The target is 8-oxo-dGTP diphosphatase from Planctomycetota: MPADKKIAVAVVLQSGCVLAGIRSDTAAECPGAYEFPGGKVEPHENPNQAAARECLEETGIEIDVGPIIDRSFFENETGFTEILFFSGSVRQHSFALPPFFWLPIDALRRELFPAANRRVLNVLLAFQGGSLPPRFQG

The starting binder is a nanobody (VHH): QVQLVEYGGGSVQAGGYLRLSCVASGSLSDYLEMGWYRQAPGKERELVASIFSNGATIYADSVKGRFTISRDNAKNTVYLQMNSLKPEDTAVYYCAAELRRNLRKLYWGQGTQVTVSS

The predicted pose of the binder on its target:
């Protein structure tokens, strides 16, 4: 079934760290949870463009978007949502804009993130901040 | 509360060296990233070097091989060893930090002037 909405997420690795942020303590969903930069894919752009745009807007980090490393699909009250996780490589390093930051992979914990991120987290933890699996790098 | 204080700036001749220190008041045992930025007159502030909590380092291309970032967690201090200084290294150098206990804020020092004359 086609998705009613697409979300593009950037999973950005550099020097054994991943670009992550924290949600507001007053957020309606998952307050204080960790997240990767991302957002809704707009009608005029491809999902990879949305991943780069959202990453730059939210974190100040400009990336080259690589292959999709995971897809999640979930149903809610308003229909189906697809979440596309893209790899990203940094064009020029800088500190991320708060509330985003560079988190060492060895400090990464699954319970800090919403369930939709679980498969990506398992991949990151298995490779300990190295290269993503080849079949997701394509 | 955390304050970052830079030391070691000054004037040197081209080819010389300086070592900058960034001393944090309070605990840095839980920082994620510390680094040095610089800003020359009329230019945007640019990253010079970073060190992550896992010990990995990143350098701007213009300073690779000449500058070395290091840290001493017990002293809450990050260093920037600057060798083979060039006039184009002249700038105000700022220490910056991202701390685990307040992920919603970046901490900045006041800056220290480095002047390299030919």
């Amino acid at each position: 079934m086609p998705a009613d909405k697409k979300i593009a997420v950037a999973v950005v690795l550099q020097s054994g760290c991943v670009l992550a942020g924290i949600r507001s303590d007053t957020a309606a969903e998952c307050p204080g949870a960790y997240e990767f930069p991302g957002g809704k894919v707009e009608p005029h752009e491809n999902p990879n463009q949305a991943a780069a745009r959202e990453c730059l807007e939210e974190t100040g980090i400009e990336i080259d978007v690589g292959p999709i490393i995971d897809r999640s699909f979930f149903e809610n009250e308003t229909g189906f949502t697809e979440i596309l996780f893209f790899s990203g490589s940094v064009r020029q390093h800088s500190f991320a804009l708060p509330p985003f930051f560079w988190l060492p992979i060895d400090a990464l914990r699954r319970e800090l993130f919403p369930a939709a991120n679980r498969r990506v987290l398992n991949v990151l933890l298995a490779f300990q901040g190295g290269s993503l699996p080849p079949r997701f790098q394509g | 509360q955390v304050q970052l204080v830079e030391y070691g700036g000054g004037s040197v001749q081209a080819g010389g060296y300086l070592r900058l220190s960034c001393v944090a008041s309070g605990s840095l045992s839980d920082y994620l990233e510390m680094g040095w930025y610089r800003q020359a007159p009329g230019k945007e502030r640019e990253l010079v070097a970073s060190i992550f909590s896992n010990g990995a380092t990143i350098y701007a291309d213009s300073v690779k091989g000449r500058f070395t970032i290091s840290r001493d967690n017990a002293k809450n201090t990050v260093y920037l060893q600057m060798n083979s200084l060039k006039p184009e290294d002249t700038a105000v150098y700022y220490c910056a930090a991202e701390l685990r206990r307040n992920l919603r804020k970046l901490y900045w020092g006041q800056g220290t002037q480095v002047t390299v004359s030919s």

The site consists mostly of strands and loops. Target Phe95 meets binder Glu33, Tyr37, Leu47, Ala96, Glu98 and Leu106, while target Phe101 meets binder Leu32, Glu98 and Leu103. The binder's CDR2 loop lies against target Gln14, Ser15, Cys17, His93 and Trp102, and CDR3 reaches target Ile22, Arg23 and Asp25. Numbering is sequential along each chain and follows no antibody scheme. All structures and changes in binding described here come from computation, not experiment.

## Step 1: position 106

Swapping leucine 106 to methionine in CDR3 makes the modelled interface deteriorate. Both side chains rest against target Phe95 and Pro98, so the contacts do not explain the difference. Branched leucine may fit these rings better than a more flexible chain.

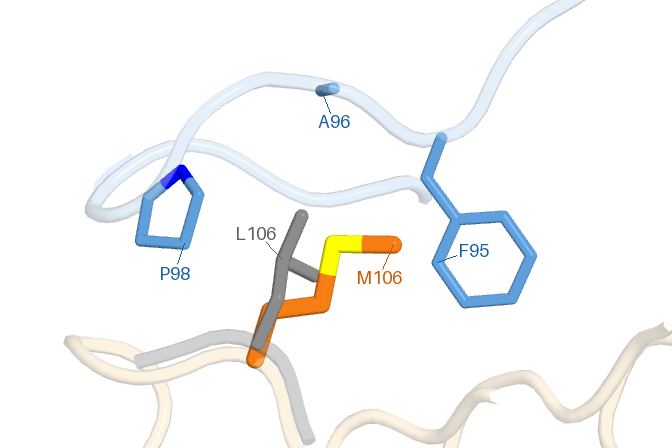
Leucine 106 (gray) to methionine (orange), with target Phe95, Ala96 and Pro98 in blue. Throughout, dashed lines are the polar contacts of just the one model drawn; only those that persist from model to model count as bonds in the text.

## Step 2: position 103

With the CDR3 swap of leucine 103 to asparagine, the modelled interface deteriorates sharply. Leucine touches target Ile22 and Phe101, whereas asparagine keeps only Phe101, and binder Arg104 loses its salt bridge to target Asp25. A polar amide probably suits this hydrophobic patch poorly.

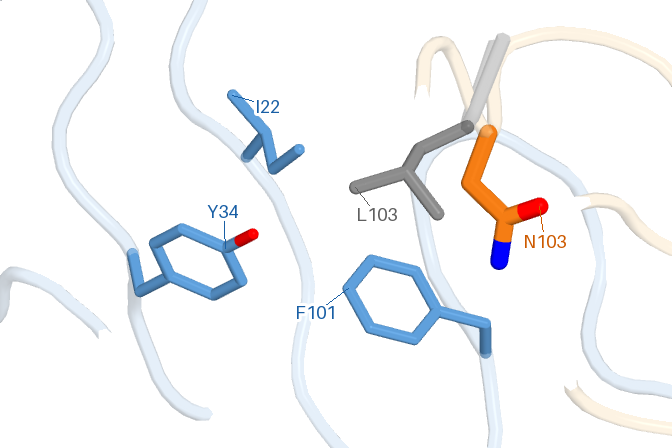
Leucine 103 to asparagine, with target Ile22, Tyr34 and Phe101.

## Step 3: position 105

The modelled interface deteriorates on changing lysine 105 to glutamate in CDR3. Either residue only grazes target Pro98, but neighbouring binder Arg104 loses its hydrogen bond to the target Arg23 backbone and its salt bridge to Asp25. The charge reversal may act indirectly, by disturbing that arginine.

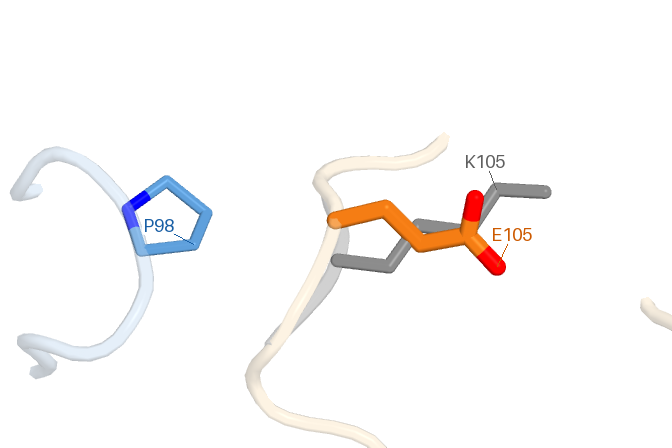
Lysine 105 to glutamate, beside target Pro98.

## Step 4: position 103

Changing leucine 103 to isoleucine causes a large deterioration of the modelled interface. Isoleucine still meets target Ile22 and Phe101. It branches closer to the backbone than leucine, but the contacts leave the result unexplained.

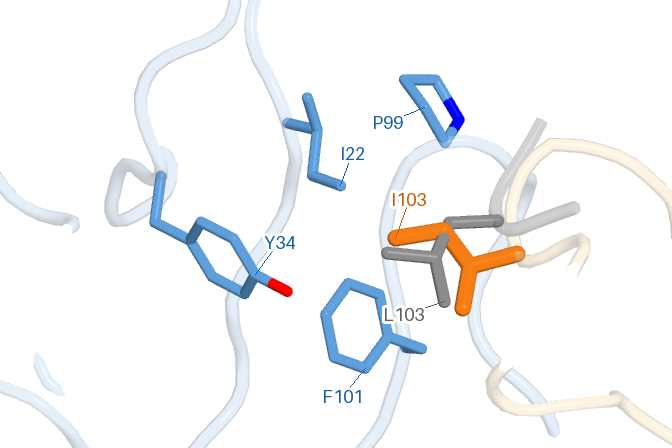
Leucine 103 to isoleucine, with target Ile22, Tyr34, Pro99 and Phe101.

## Step 5: position 103

The swap is leucine 103 to phenylalanine, and the modelled interface deteriorates greatly. The ring retains target Ile22 and Phe101 and adds Pro99, while binder Arg104 loses its contact with Ile22 and its salt bridge to Asp25. The extra bulk may unsettle the adjoining loop.

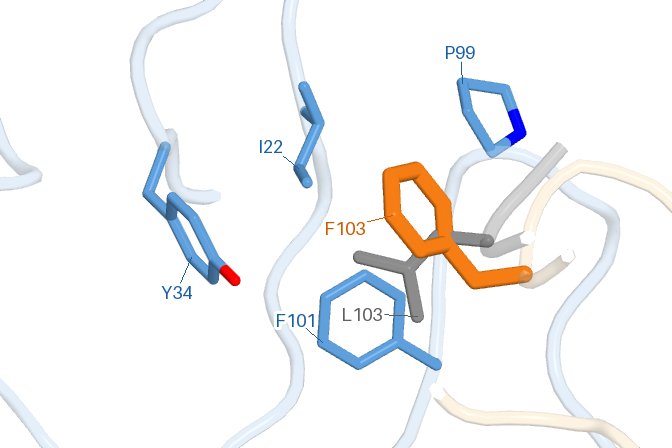
Leucine 103 to phenylalanine, with target Ile22, Tyr34, Pro99 and Phe101.

## Step 6: position 35

On swapping glycine 35 to phenylalanine in CDR1, the modelled interface deteriorates severely. Glycine makes marginal contact with target Phe95, and the variant cannot be placed reliably on the target. There is probably too little room for a ring.

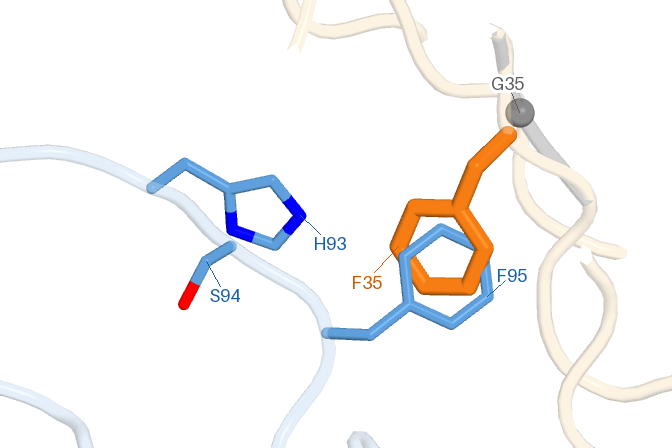
Glycine 35 to phenylalanine, overlaid on the earlier design's pose, with target His93, Ser94 and Phe95.

## Step 7: position 53

Serine 53 to aspartate, in CDR2, makes the modelled interface deteriorate steeply. Serine just brushes target Pro104, and the variant has no dependable binding geometry. A charge may be unwelcome beside this nonpolar ring, though so faint a contact explains little.

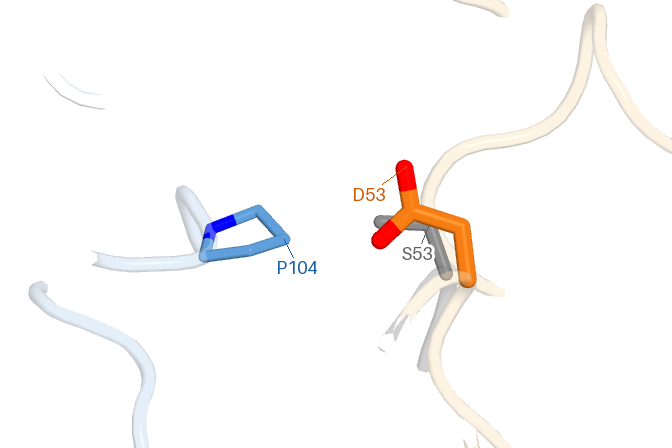
Serine 53 to aspartate, beside target Pro104.

## Step 8: position 96

Changing alanine 96 to tyrosine at the base of CDR3 brings a large deterioration in the modelled interface. Alanine's methyl group sits against target Phe95, whereas the variant's placement is uncertain. Tyrosine plausibly takes up space that the target ring needs.

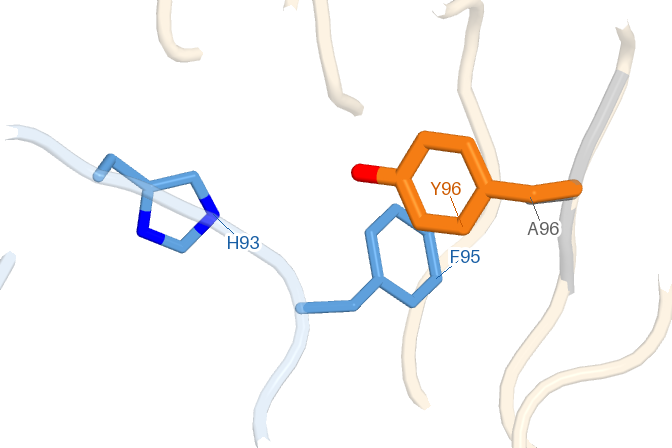
Alanine 96 to tyrosine, overlaid on the earlier design's pose, with target His93 and Phe95.

## Step 9: position 50

With serine 50 to glutamine in CDR2, the modelled interface deteriorates greatly. Serine lies at the edge of contact with target His93 and Phe95, and no trustworthy complex emerges with glutamine. The longer side chain may crowd these rings.

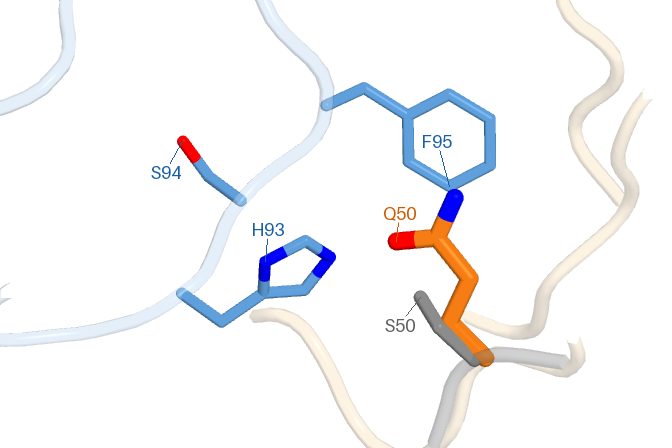
Serine 50 to glutamine, overlaid on the earlier design's pose, with target His93, Ser94 and Phe95.

## Step 10: position 52

Swapping phenylalanine 52 to lysine in CDR2 makes the modelled interface deteriorate severely. Phenylalanine spans target Ser15, Cys17, His93 and Trp102, while the variant finds no reliable orientation. A flexible, charged chain is probably a poor substitute for that broad aromatic face.

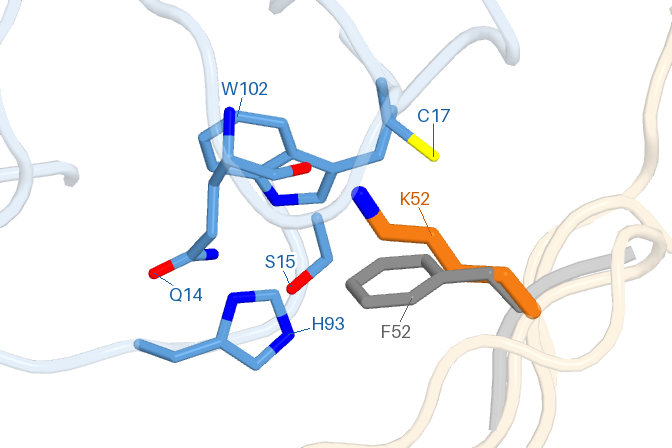
Phenylalanine 52 to lysine, overlaid on the earlier design's pose, with target Ser15, Cys17, His93 and Trp102.

## Step 11: position 97

With alanine 97 to methionine in CDR3, the modelled interface improves. Both residues scarcely reach target Phe95, so direct contacts do not explain the gain; methionine may instead support the loop's shape. This variant replaces the starting sequence as the best design so far.

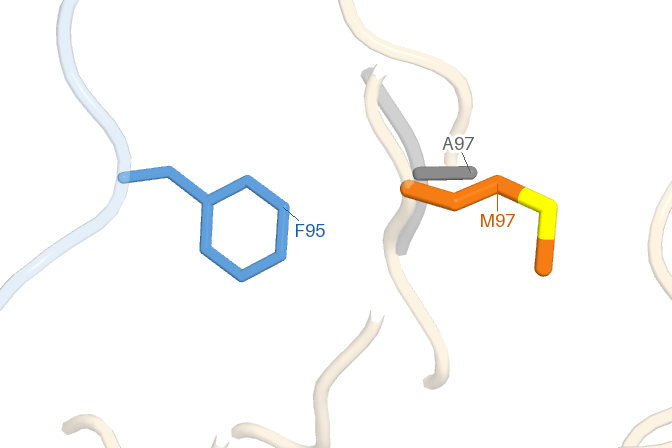
Alanine 97 to methionine, beside target Phe95.

## Step 12: position 52

In the Met97 design, changing phenylalanine 52 to isoleucine makes the modelled interface deteriorate sharply. Isoleucine keeps target Cys17 but loses Ser15, His93 and Trp102, although binder Leu47 gains contact with target Ser94. Hydrophobicity alone seems insufficient without the ring's reach.

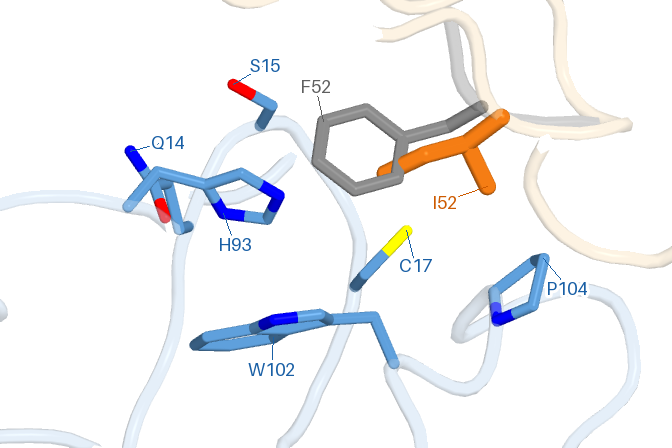
Phenylalanine 52 to isoleucine, with target Ser15, Cys17, His93 and Trp102.

## Step 13: position 33

Glutamate 33 to lysine, in CDR1, produces a severe deterioration of the modelled interface. Glutamate hydrogen-bonds to target His93 and lies against Phe95, while the variant's contacts cannot be assigned reliably. Charged lysine cannot accept a hydrogen bond and probably disrupts the pairing with histidine.

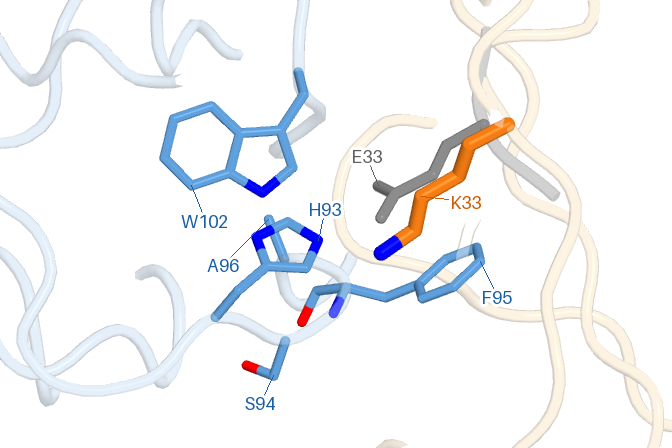
Glutamate 33 to lysine, overlaid on the earlier design's pose, with target His93, Phe95 and Trp102.

## Step 14: position 106

On changing leucine 106 to phenylalanine, the modelled interface deteriorates greatly. Leucine fits against target Phe95 and Pro98, but the variant has no well-defined placement. Together with the methionine result, this suggests a preference for leucine's size and shape.

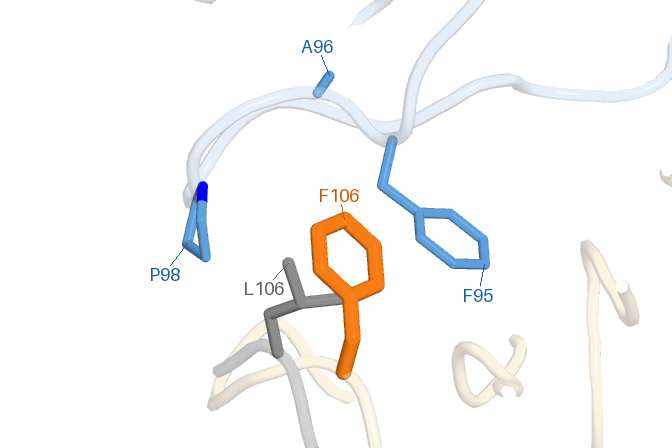
Leucine 106 to phenylalanine, with target Phe95, Ala96 and Pro98.

## Step 15: position 98

Swapping glutamate 98 to glutamine in CDR3 improves the modelled interface. Glutamine retains target Phe95 and Phe101 and adds a hydrogen bond to the Phe100 backbone. Removing a charge beside aromatic rings may be the benefit, though this step cannot separate that from the new bond. The best design so far now carries Met97 and Gln98.

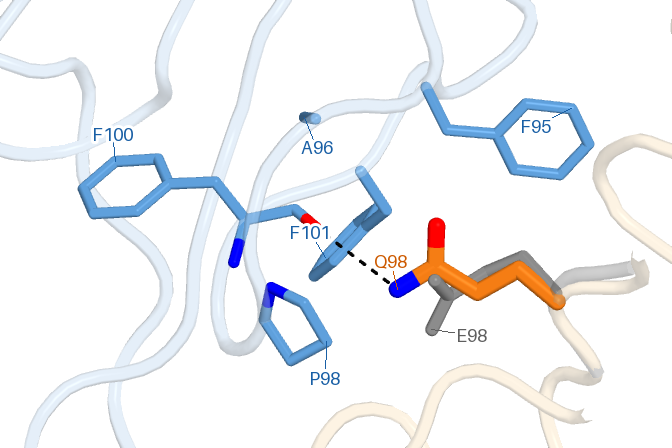
Glutamate 98 to glutamine, with target Phe95, Phe100 and Phe101.

## Step 16: position 103

Leucine 103 to isoleucine, now alongside Met97 and Gln98, leaves the modelled interface about as good as before. Leucine here touches target Ile22, Tyr34 and Phe101, and isoleucine loses Tyr34. Binder Arg104 trades target Ile22 for Pro99 and loses its Asp25 salt bridge, which therefore seems dispensable in this setting. The contrast with step 4 suggests that a swap's effect depends on the surrounding loop. Leu103 stays.

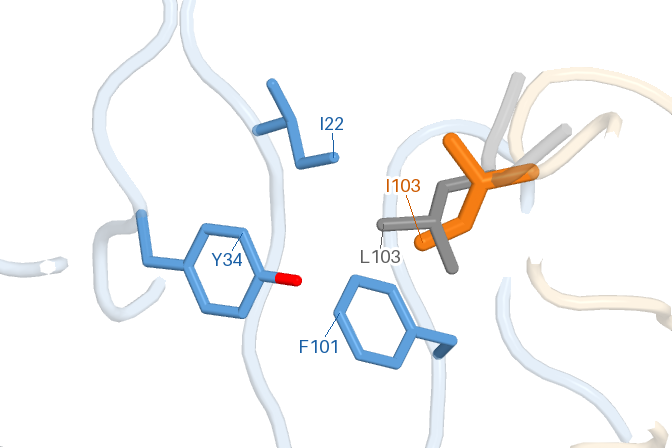
Leucine 103 to isoleucine, with target Ile22, Tyr34 and Phe101.

## Step 17: position 56

With alanine 56 to proline in CDR2, the modelled interface holds roughly steady. Proline rests against target Ser15, which alanine only skims, but the closer contact brings no clear predicted benefit. Ala56 is retained.

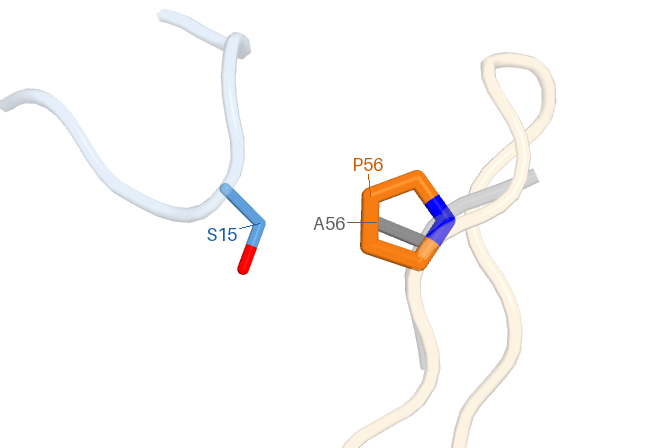
Alanine 56 to proline, beside target Ser15.

## Step 18: position 98

Changing glutamine 98 to asparagine makes little difference to the quality of the modelled interface. The shorter amide hardly reaches target Phe95 and Phe101 and loses the hydrogen bond to Phe100. This suggests that the gain in step 15 owes more to charge removal than to that bond. Gln98 stays.

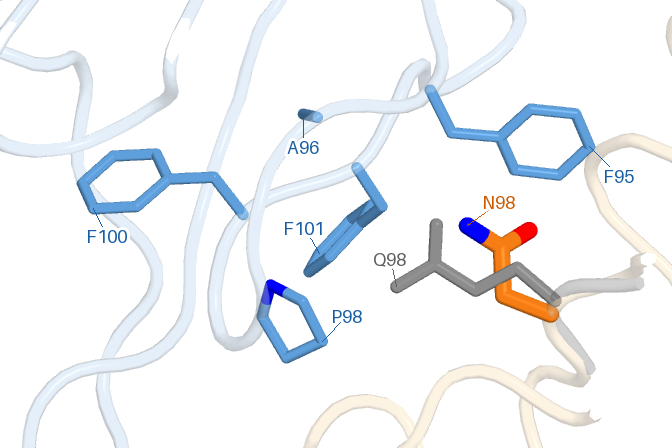
Glutamine 98 to asparagine, with target Phe95, Phe100 and Phe101.

## The resulting design

The best design overall combines alanine 97 to methionine with glutamate 98 to glutamine. Its modelled interface improves on the starting one and is predicted with confidence.

Its sequence is: QVQLVEYGGGSVQAGGYLRLSCVASGSLSDYLEMGWYRQAPGKERELVASIFSNGATIYADSVKGRFTISRDNAKNTVYLQMNSLKPEDTAVYYCAMQLRRNLRKLYWGQGTQVTVSS

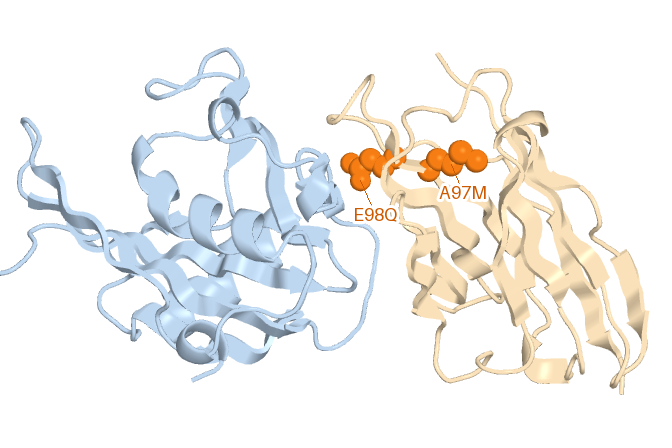
The final complex, with the target pale blue, the binder pale orange, and binder Met97 and Gln98 as orange spheres.

## What the target wants

The predictions favor a close fit around target Phe95 and Phe101. On the binder, this means small Ala96, branched Leu106 and a neutral amide at position 98. Leucine suits position 103, with isoleucine tolerated only in the design carrying Met97 and Gln98. Methionine is favored over alanine at 97, perhaps indirectly.

Around target His93, the predictions favor the binder's aromatic Phe52 and hydrogen-bonding Glu33. Binder Leu32, Tyr37, Leu47, Asn54, Ile58 and Arg104 also form the interface, but alternatives to them are untested.

The models disfavor large side chains at binder positions 35, 50 and 96, lysine at 33 or 52, isoleucine at 52, aspartate at 53 and glutamate at 105. They also argue against asparagine or phenylalanine at 103, and methionine or phenylalanine at 106.